Q: The target is an XRE family transcriptional regulator from Sphingomonas: MTAPPRARLVITADMARKNLGAIAAERGITLTSLSALLGRSAAYMQQYVQRGSPKWLDPDDRLLLAKHLQVDERLLGARDPWTPGEG

The starting binder is a nanobody, numbered sequentially: QVQLQESGGGLVEAGGSLRLSCLGSGLVSRLYIMGWFRQAPGKEREFVASILRVDGTTNYADSVKGRFTISRDNAKNTVYLQMSSLKPEDTAVYYCAGLGLRGLEVWGQGTQVTVSS

Backbone model:
Amino acid sequence: MTAPPRARLVITADMARKNLGAIAAERGITLTSLSALLGRSAAYMQQYVQRGSPKWLDPDDRLLLAKHLQVDERLLGARDPWTPGEG
Amino acid sequence: QVQLQESGGGLVEAGGSLRLSCLGSGLVSRLYIMGWFRQAPGKEREFVASILRVDGTTNYADSVKGRFTISRDNAKNTVYLQMSSLKPEDTAVYYCAGLGLRGLEVWGQGTQVTVSS
Repeated sequence: MTAPPRARLVITADMARKNLGAIAAERGITLTSLSALLGRSAAYMQQYVQRGSPKWLDPDDRLLLAKHLQVDERLLGARDPWTPGEG
Repeated sequence: QVQLQESGGGLVEAGGSLRLSCLGSGLVSRLYIMGWFRQAPGKEREFVASILRVDGTTNYADSVKGRFTISRDNAKNTVYLQMSSLKPEDTAVYYCAGLGLRGLEVWGQGTQVTVSS
């Protein structure tokens, strides 16, 4: 029996930003609504996704988004991520 | 359900080239990022390259930059790793992996690459 290799896909800031944009677009979720979820200005998520400002999401914001969207935080740039279904 | 299957490994002389393929089956569109890893005997597994589903953006480990190219063919559900200027240090089992939503994580079985001097 061989343990599977641990997934450590390297996610750059551009990749994380693009993943978030793609997930939102595929689900019809507006970036404005994600800004509201985070308690930030209406333009916050648009600036992040479209301009990379900030370069990386605040870790607390990233976790909230990951839980809300039910996605692995690694897709959003986390190194030791929360993962749906994690025990 | 998503499965990944590597192929294209083998024995090659230093300085040579080899192309690895990673064939996906099932709901491959659920993988937002795919990549290659490798593990040499007695060493920890290391990242080699990754490619985004959304637009094909790539990322490479420093040790392979300029020598390896990751690419994809969506019509064939296949991701490739073109390796050139191979060195004995590139000898390893190469694994294809993908990461998707909701903790979806898929690994292939691995394919051996052996680079002789």

A: All structures and binding outcomes here are computed predictions, not measurements.

Q: Is Leu52Ser + Asp55Trp in the binder favourable or unfavourable for binding?

A: Strongly unfavourable, by prediction. In the starting design, our reference, both CDR2 residues touch target Lys18, Asp55 through a salt bridge, and Leu52 also meets target Met15. Tryptophan cannot pair charges, which may matter, but the mutant has no reliable pose.

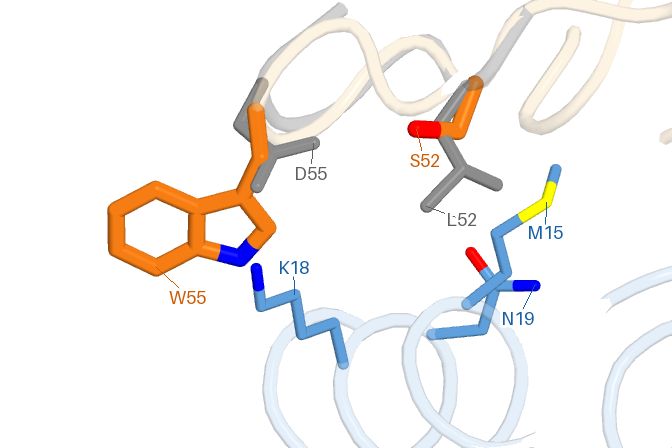
Leu52Ser + Asp55Trp near target Met15 and Lys18, with old side chains gray, new ones orange and target residues blue. Dashes in these pictures mark polar contacts in a single prediction; the text goes by what most predictions agree on, which may be fewer bonds.

Q: Does Tyr32Phe + Leu52Val bind more tightly or more loosely than the reference?

A: Far more loosely, as modelled. Tyr32 in CDR1 lies against target Ile23, Glu26 and Leu75 and hydrogen-bonds to Glu26. Phenylalanine lacks its hydroxyl and valine shortens position 52, but the placement is too uncertain to blame either.

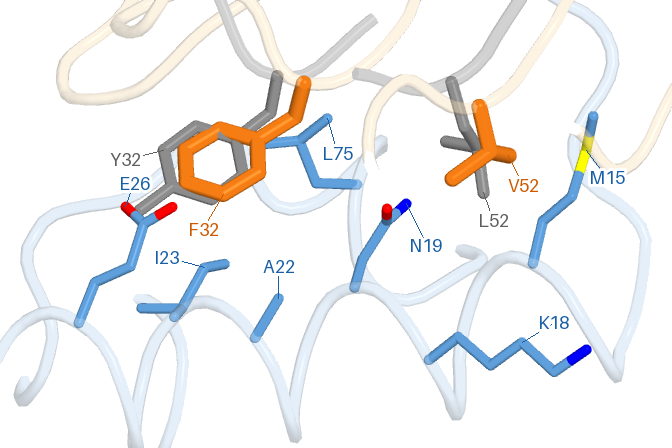
Tyr32Phe + Leu52Val near target Met15, Ile23 and Glu26.

Q: Which way does affinity move with Leu52Ser + Leu99Met?

A: Predicted affinity falls. Ser52 only grazes target Met15, while Met99 in CDR3 keeps target Leu9, Arg74 and Leu75 but loses Asp72. Binder Thr57 also loses its hydrogen bond to target Lys18.

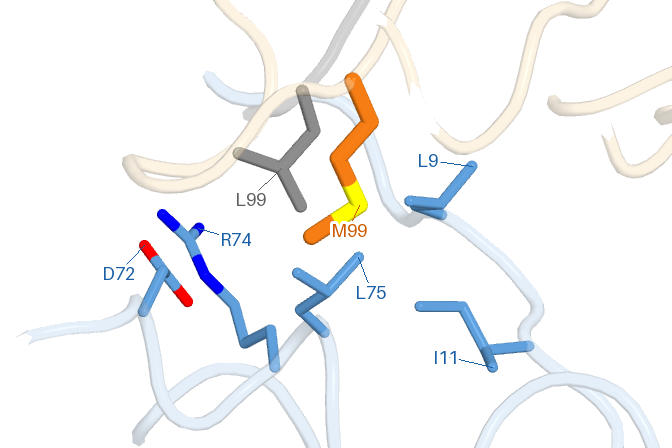
Leu99Met near target Leu9, Asp72, Arg74 and Leu75.

Q: Would Gly35Lys + Ser50Asp + Val54Gln bind better or worse?

A: Much worse, the prediction says, with no dependable pose. Binder Gly35 and Ser50 skim target Leu9, and Val54 rests on target Ala22. Charged or polar replacements may suit these nonpolar neighbours poorly.

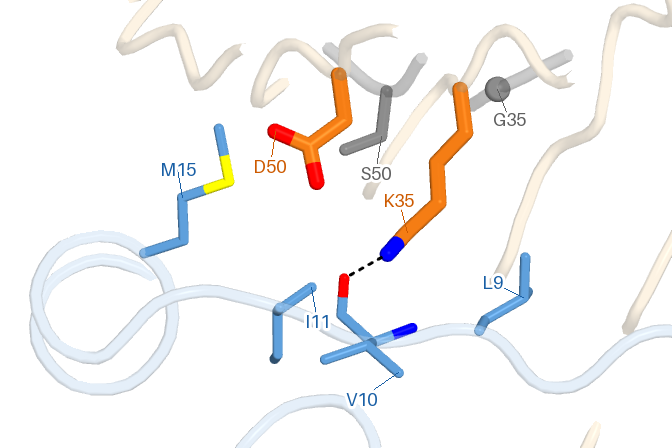
Gly35Lys + Ser50Asp near target Leu9, Val10 and Met15.

Q: Does Leu52Ser + Asp55Ile + Thr57Val improve complementarity?

A: No, computed binding worsens. The new contacts are uncertain, but binder Asp55 and Thr57 both offer polar partners to target Lys18, which hydrocarbon side chains cannot replace.

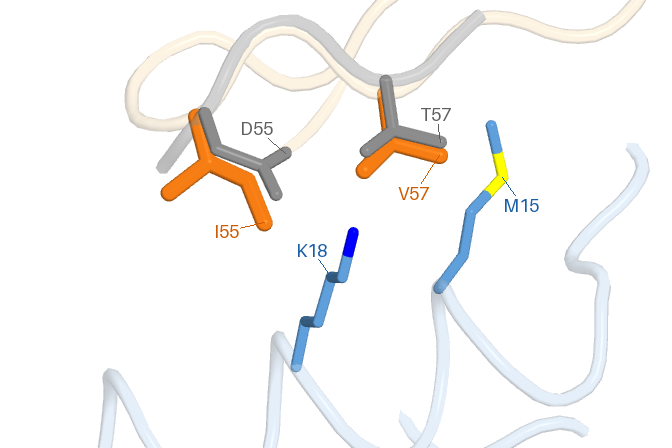
Asp55Ile + Thr57Val, laid onto the earlier design's pose, near target Met15 and Lys18.

Q: Would Tyr32Phe + Leu52Met be a step backward?

A: Yes, a large predicted one, without a trustworthy pose. Methionine keeps position 52 nonpolar, so suspicion falls on phenylalanine, which drops the hydroxyl facing target Glu26 and adds no surface in return, though neither edit is isolated.

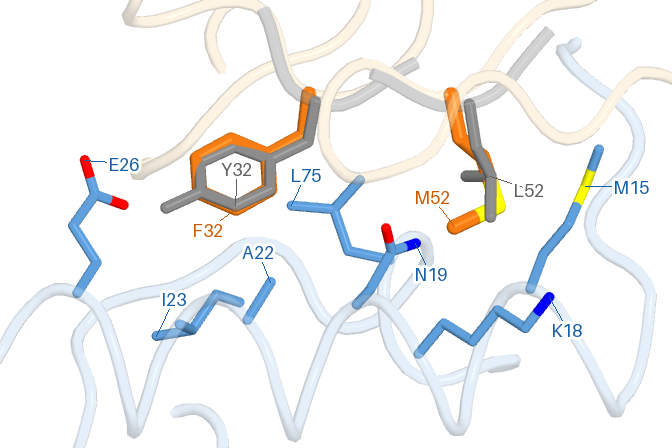
Tyr32Phe + Leu52Met near target Met15, Lys18 and Glu26.

Q: Is Leu52Phe + Thr58Glu + Asn59Ser favourable or unfavourable?

A: Very unfavourable in the model. All three original residues border target Met15, and Asn59 also meets target Thr12. Added bulk or charge might disturb that patch, but no clear pose emerges.

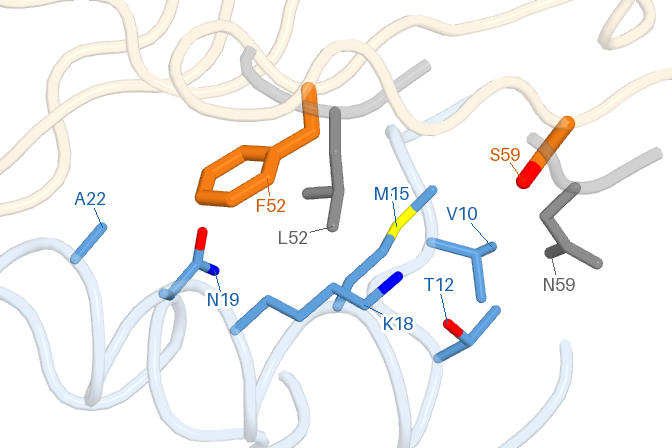
Leu52Phe + Asn59Ser near target Thr12, Met15 and Lys18.

Q: Does Tyr32Trp + Ser50Ala + Asn59Leu bind more tightly or more loosely?

A: More tightly, by prediction, so it becomes the reference. Trp32 gives up the hydrogen bond to target Glu26 but keeps tyrosine's packing and adds Ala22, suggesting that a broader ring suits this helix. Ala50 has no lasting contact, and Leu59 keeps target Met15 but not Thr12. Binder Leu101 gains a backbone hydrogen bond with target Asp72, while some framework contacts go. No edit earns credit alone.

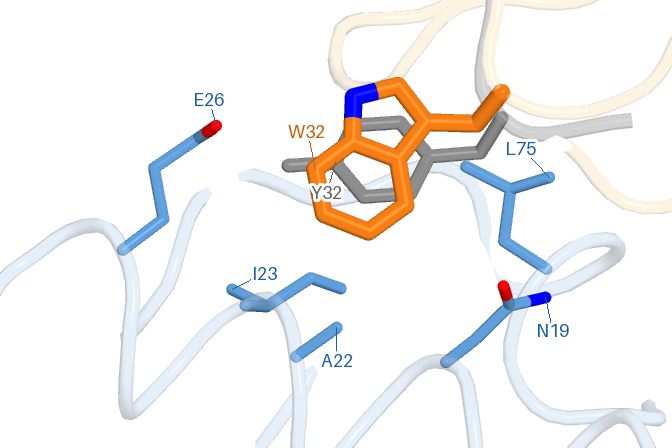
Tyr32Trp near target Ala22, Ile23, Glu26 and Leu75.

Q: Where does affinity go with Arg30Ser + Gly100Tyr?

A: Upward, as computed, and both edits carry forward. Gly100 brushes target Asp72 and Leu75, but neither new residue touches the target steadily, so direct contacts don't explain the gain. Elsewhere, binder Arg102 gains a hydrogen bond to target Gln70, and binder Leu59 reaches target Ile11.

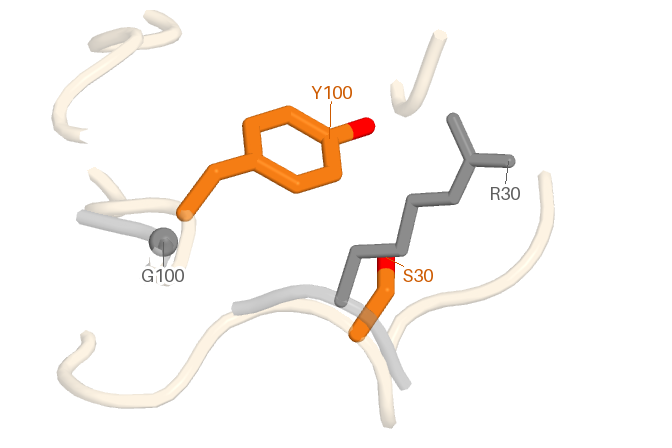
Arg30Ser + Gly100Tyr, with no target residue close enough to draw.

Q: Would Ala50Gln + Arg102Asn bind better or worse than this reference?

A: Far worse, as modelled. Gln50 gains target Met15 and a hydrogen bond to the Val10 backbone. However, Asn102 loses target Gln70 and Pro84 and merely skims Asp72, so arginine's reach may be worth more.

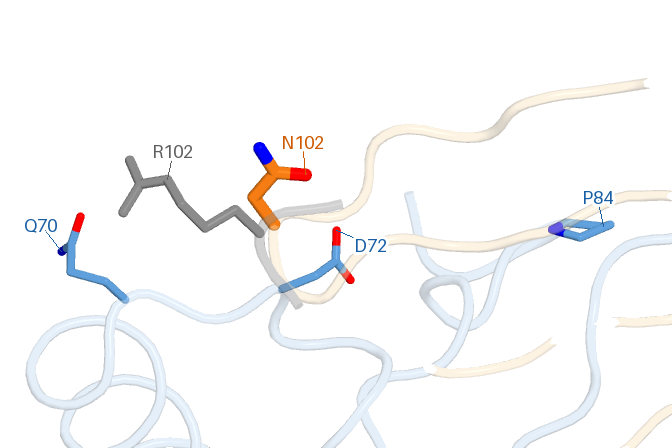
Arg102Asn near target Gln70, Asp72 and Pro84.

Q: Does Leu52Ile + Gly103Leu improve the fit?

A: No, predicted binding drops sharply, and the pose is unresolved. The backbone of binder Gly103 hydrogen-bonds to target Arg74, and a side chain could distort that arrangement. Isoleucine's different branching may also contribute.

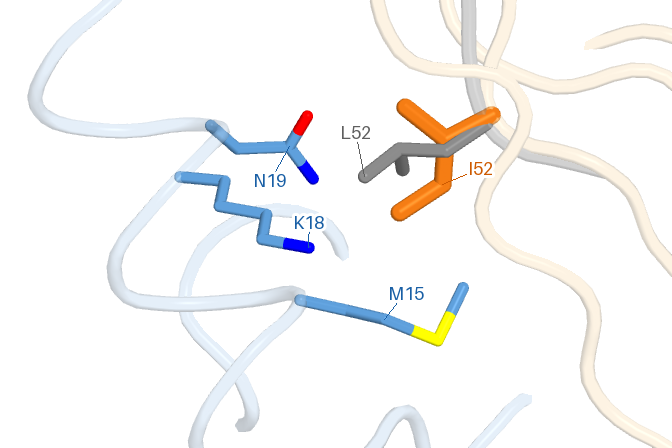
Leu52Ile, laid onto the earlier design's pose, near target Met15, Lys18 and Asn19.

Q: Would Trp32Tyr + Leu52Ser + Gly103Pro be a step backward?

A: Yes, modelled binding is far worse. Tyr32 regains the hydrogen bond to target Glu26 but loses packing on Asn19, Ala22 and Glu26. Ser52 gives up leucine's hold on target Met15 and Lys18, and Pro103 loses the bond to target Arg74.

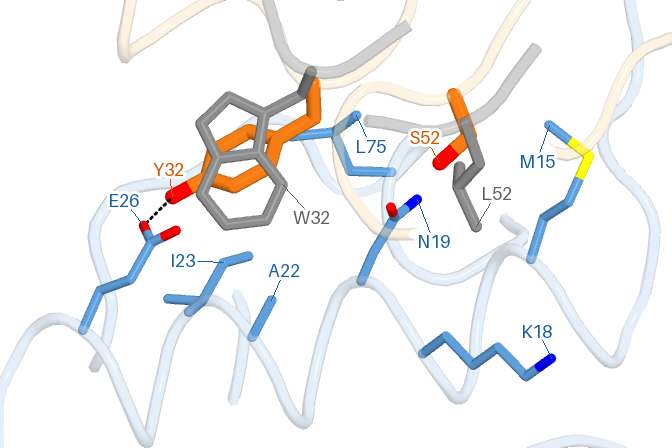
Trp32Tyr + Leu52Ser near target Met15, Asn19, Ala22 and Glu26.

Q: Is just Trp32Tyr + Leu52Ser favourable or unfavourable?

A: Unfavourable by prediction, though less severely. Both residues make the same contacts as in the previous mutant, which points to Gly103Pro as the extra cost there.

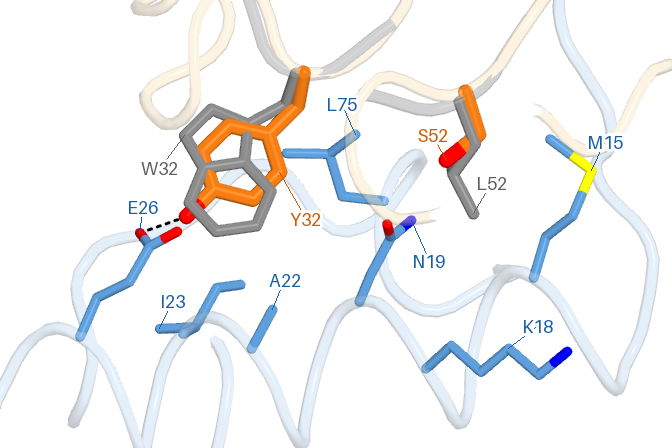
Trp32Tyr + Leu52Ser near target Lys18, Ile23, Glu26 and Leu75.

Q: Does Met34Glu + Val54Pro bind more tightly or more loosely?

A: Much more loosely in the model. Pro54 only brushes target Ala22 and Glu26, where valine rests firmly on Ala22. Binder Asp55 loses its packing against target Lys18, and binder Thr57 its hydrogen bond, so proline may be reshaping CDR2. Position 34 has no lasting target contact before or after, leaving its share unexplained.

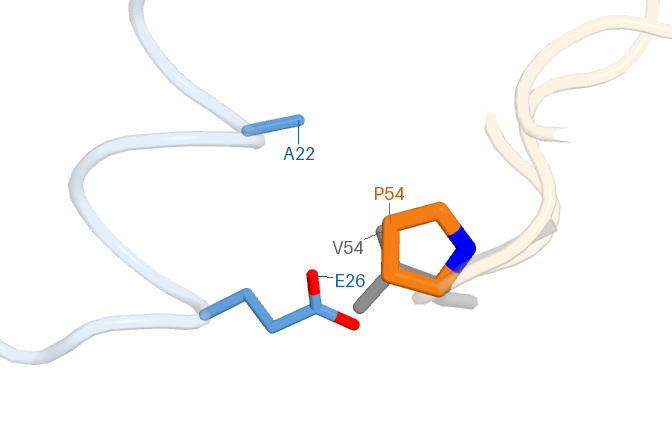
Val54Pro, with the old binder laid onto the new pose, near target Ala22 and Glu26.

Q: Which direction does affinity take with Ile33Leu + Leu52Ser?

A: Predicted affinity rises, making this the new reference. Ile33 only grazes target Leu9 and Leu75, whereas Leu33 settles against Leu75. Ser52 again sheds packing, and binder Thr57 loses its bond to target Lys18, but binder Val54 gains target Asn19. Since Leu52Ser also appears in losing mutants, better nonpolar fit at 33 is the likelier cause, though unproven.

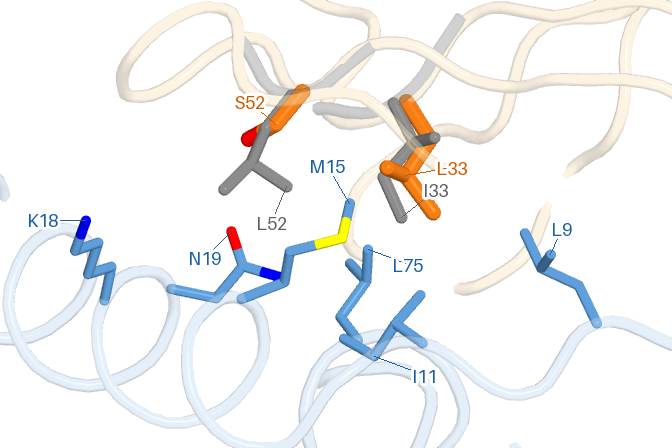
Ile33Leu + Leu52Ser near target Leu9, Met15, Asn19 and Leu75.

Q: Would Val54Phe + Leu59Val bind better or worse?

A: Worse than the reference, as computed. Val59 adds target Thr12 and Met15 to leucine's contact with Ile11, but Phe54 keeps only target Ala22, losing Lys18 and Asn19. The salt bridge from binder Asp55 to target Lys18 also goes. The ring may be too bulky there, although the edits are not separated.

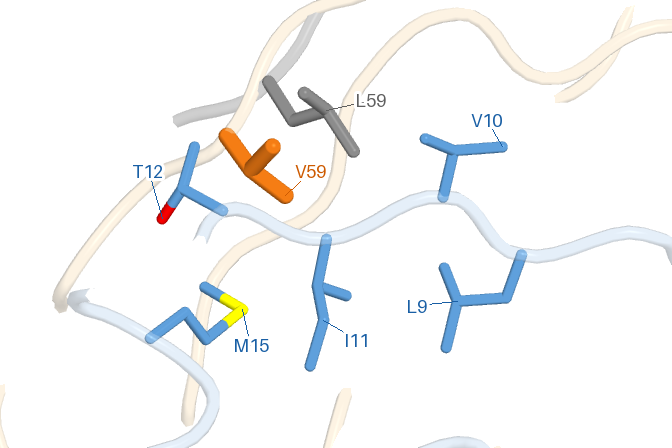
Leu59Val near target Ile11, Thr12 and Met15.

Q: Which design comes out best overall?

A: The one carrying Arg30Ser + Tyr32Trp + Ile33Leu + Ser50Ala + Leu52Ser + Asn59Leu + Gly100Tyr. It has a confidently modelled interface and is predicted to bind far better than the start: QVQLQESGGGLVEAGGSLRLSCLGSGLVSSLWLMGWFRQAPGKEREFVAAISRVDGTTLYADSVKGRFTISRDNAKNTVYLQMSSLKPEDTAVYYCAGLYLRGLEVWGQGTQVTVSS

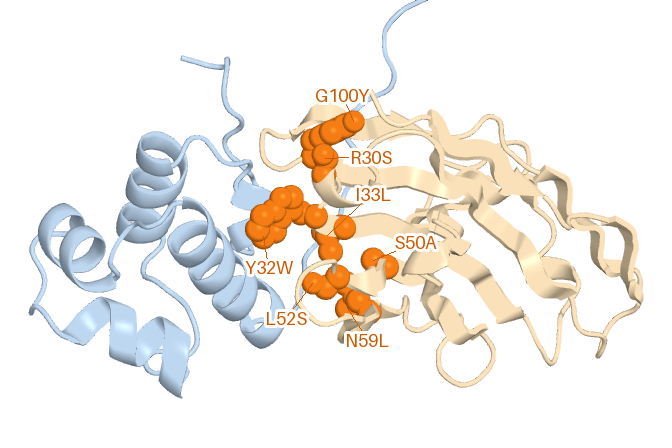
The whole final complex, with the target pale blue, the binder pale orange and side chains that differ from the start as orange spheres.

Q: What does this target want from a binder?

A: The predictions favour nonpolar cover for its helices: a broad tryptophan at binder position 32 across target Asn19, Ala22, Ile23, Glu26 and Leu75, leucines at 33 and 99 against target Leu75, and a compact valine at 54. Binder Leu101 covers target Ile23 and Val71, and binder Leu59 meets target Ile11.

They also favour keeping the charged partners: binder Arg53 with target Glu26, binder Asp55 with target Lys18, and binder Glu105 with target Arg74. In CDR3, a long arginine at 102 reaches target Gln70 and Pro84, while glycine at 103 preserves the backbone bond to target Arg74.

Judging from combined edits, the predictions argue against phenylalanine at 32, bulk or proline at 54, losing the charge at 55, shortening 102 or replacing the glycine at 103. Serine at 52 appears in a predicted gain only alongside Trp32 and Leu33, so its value may depend on those residues.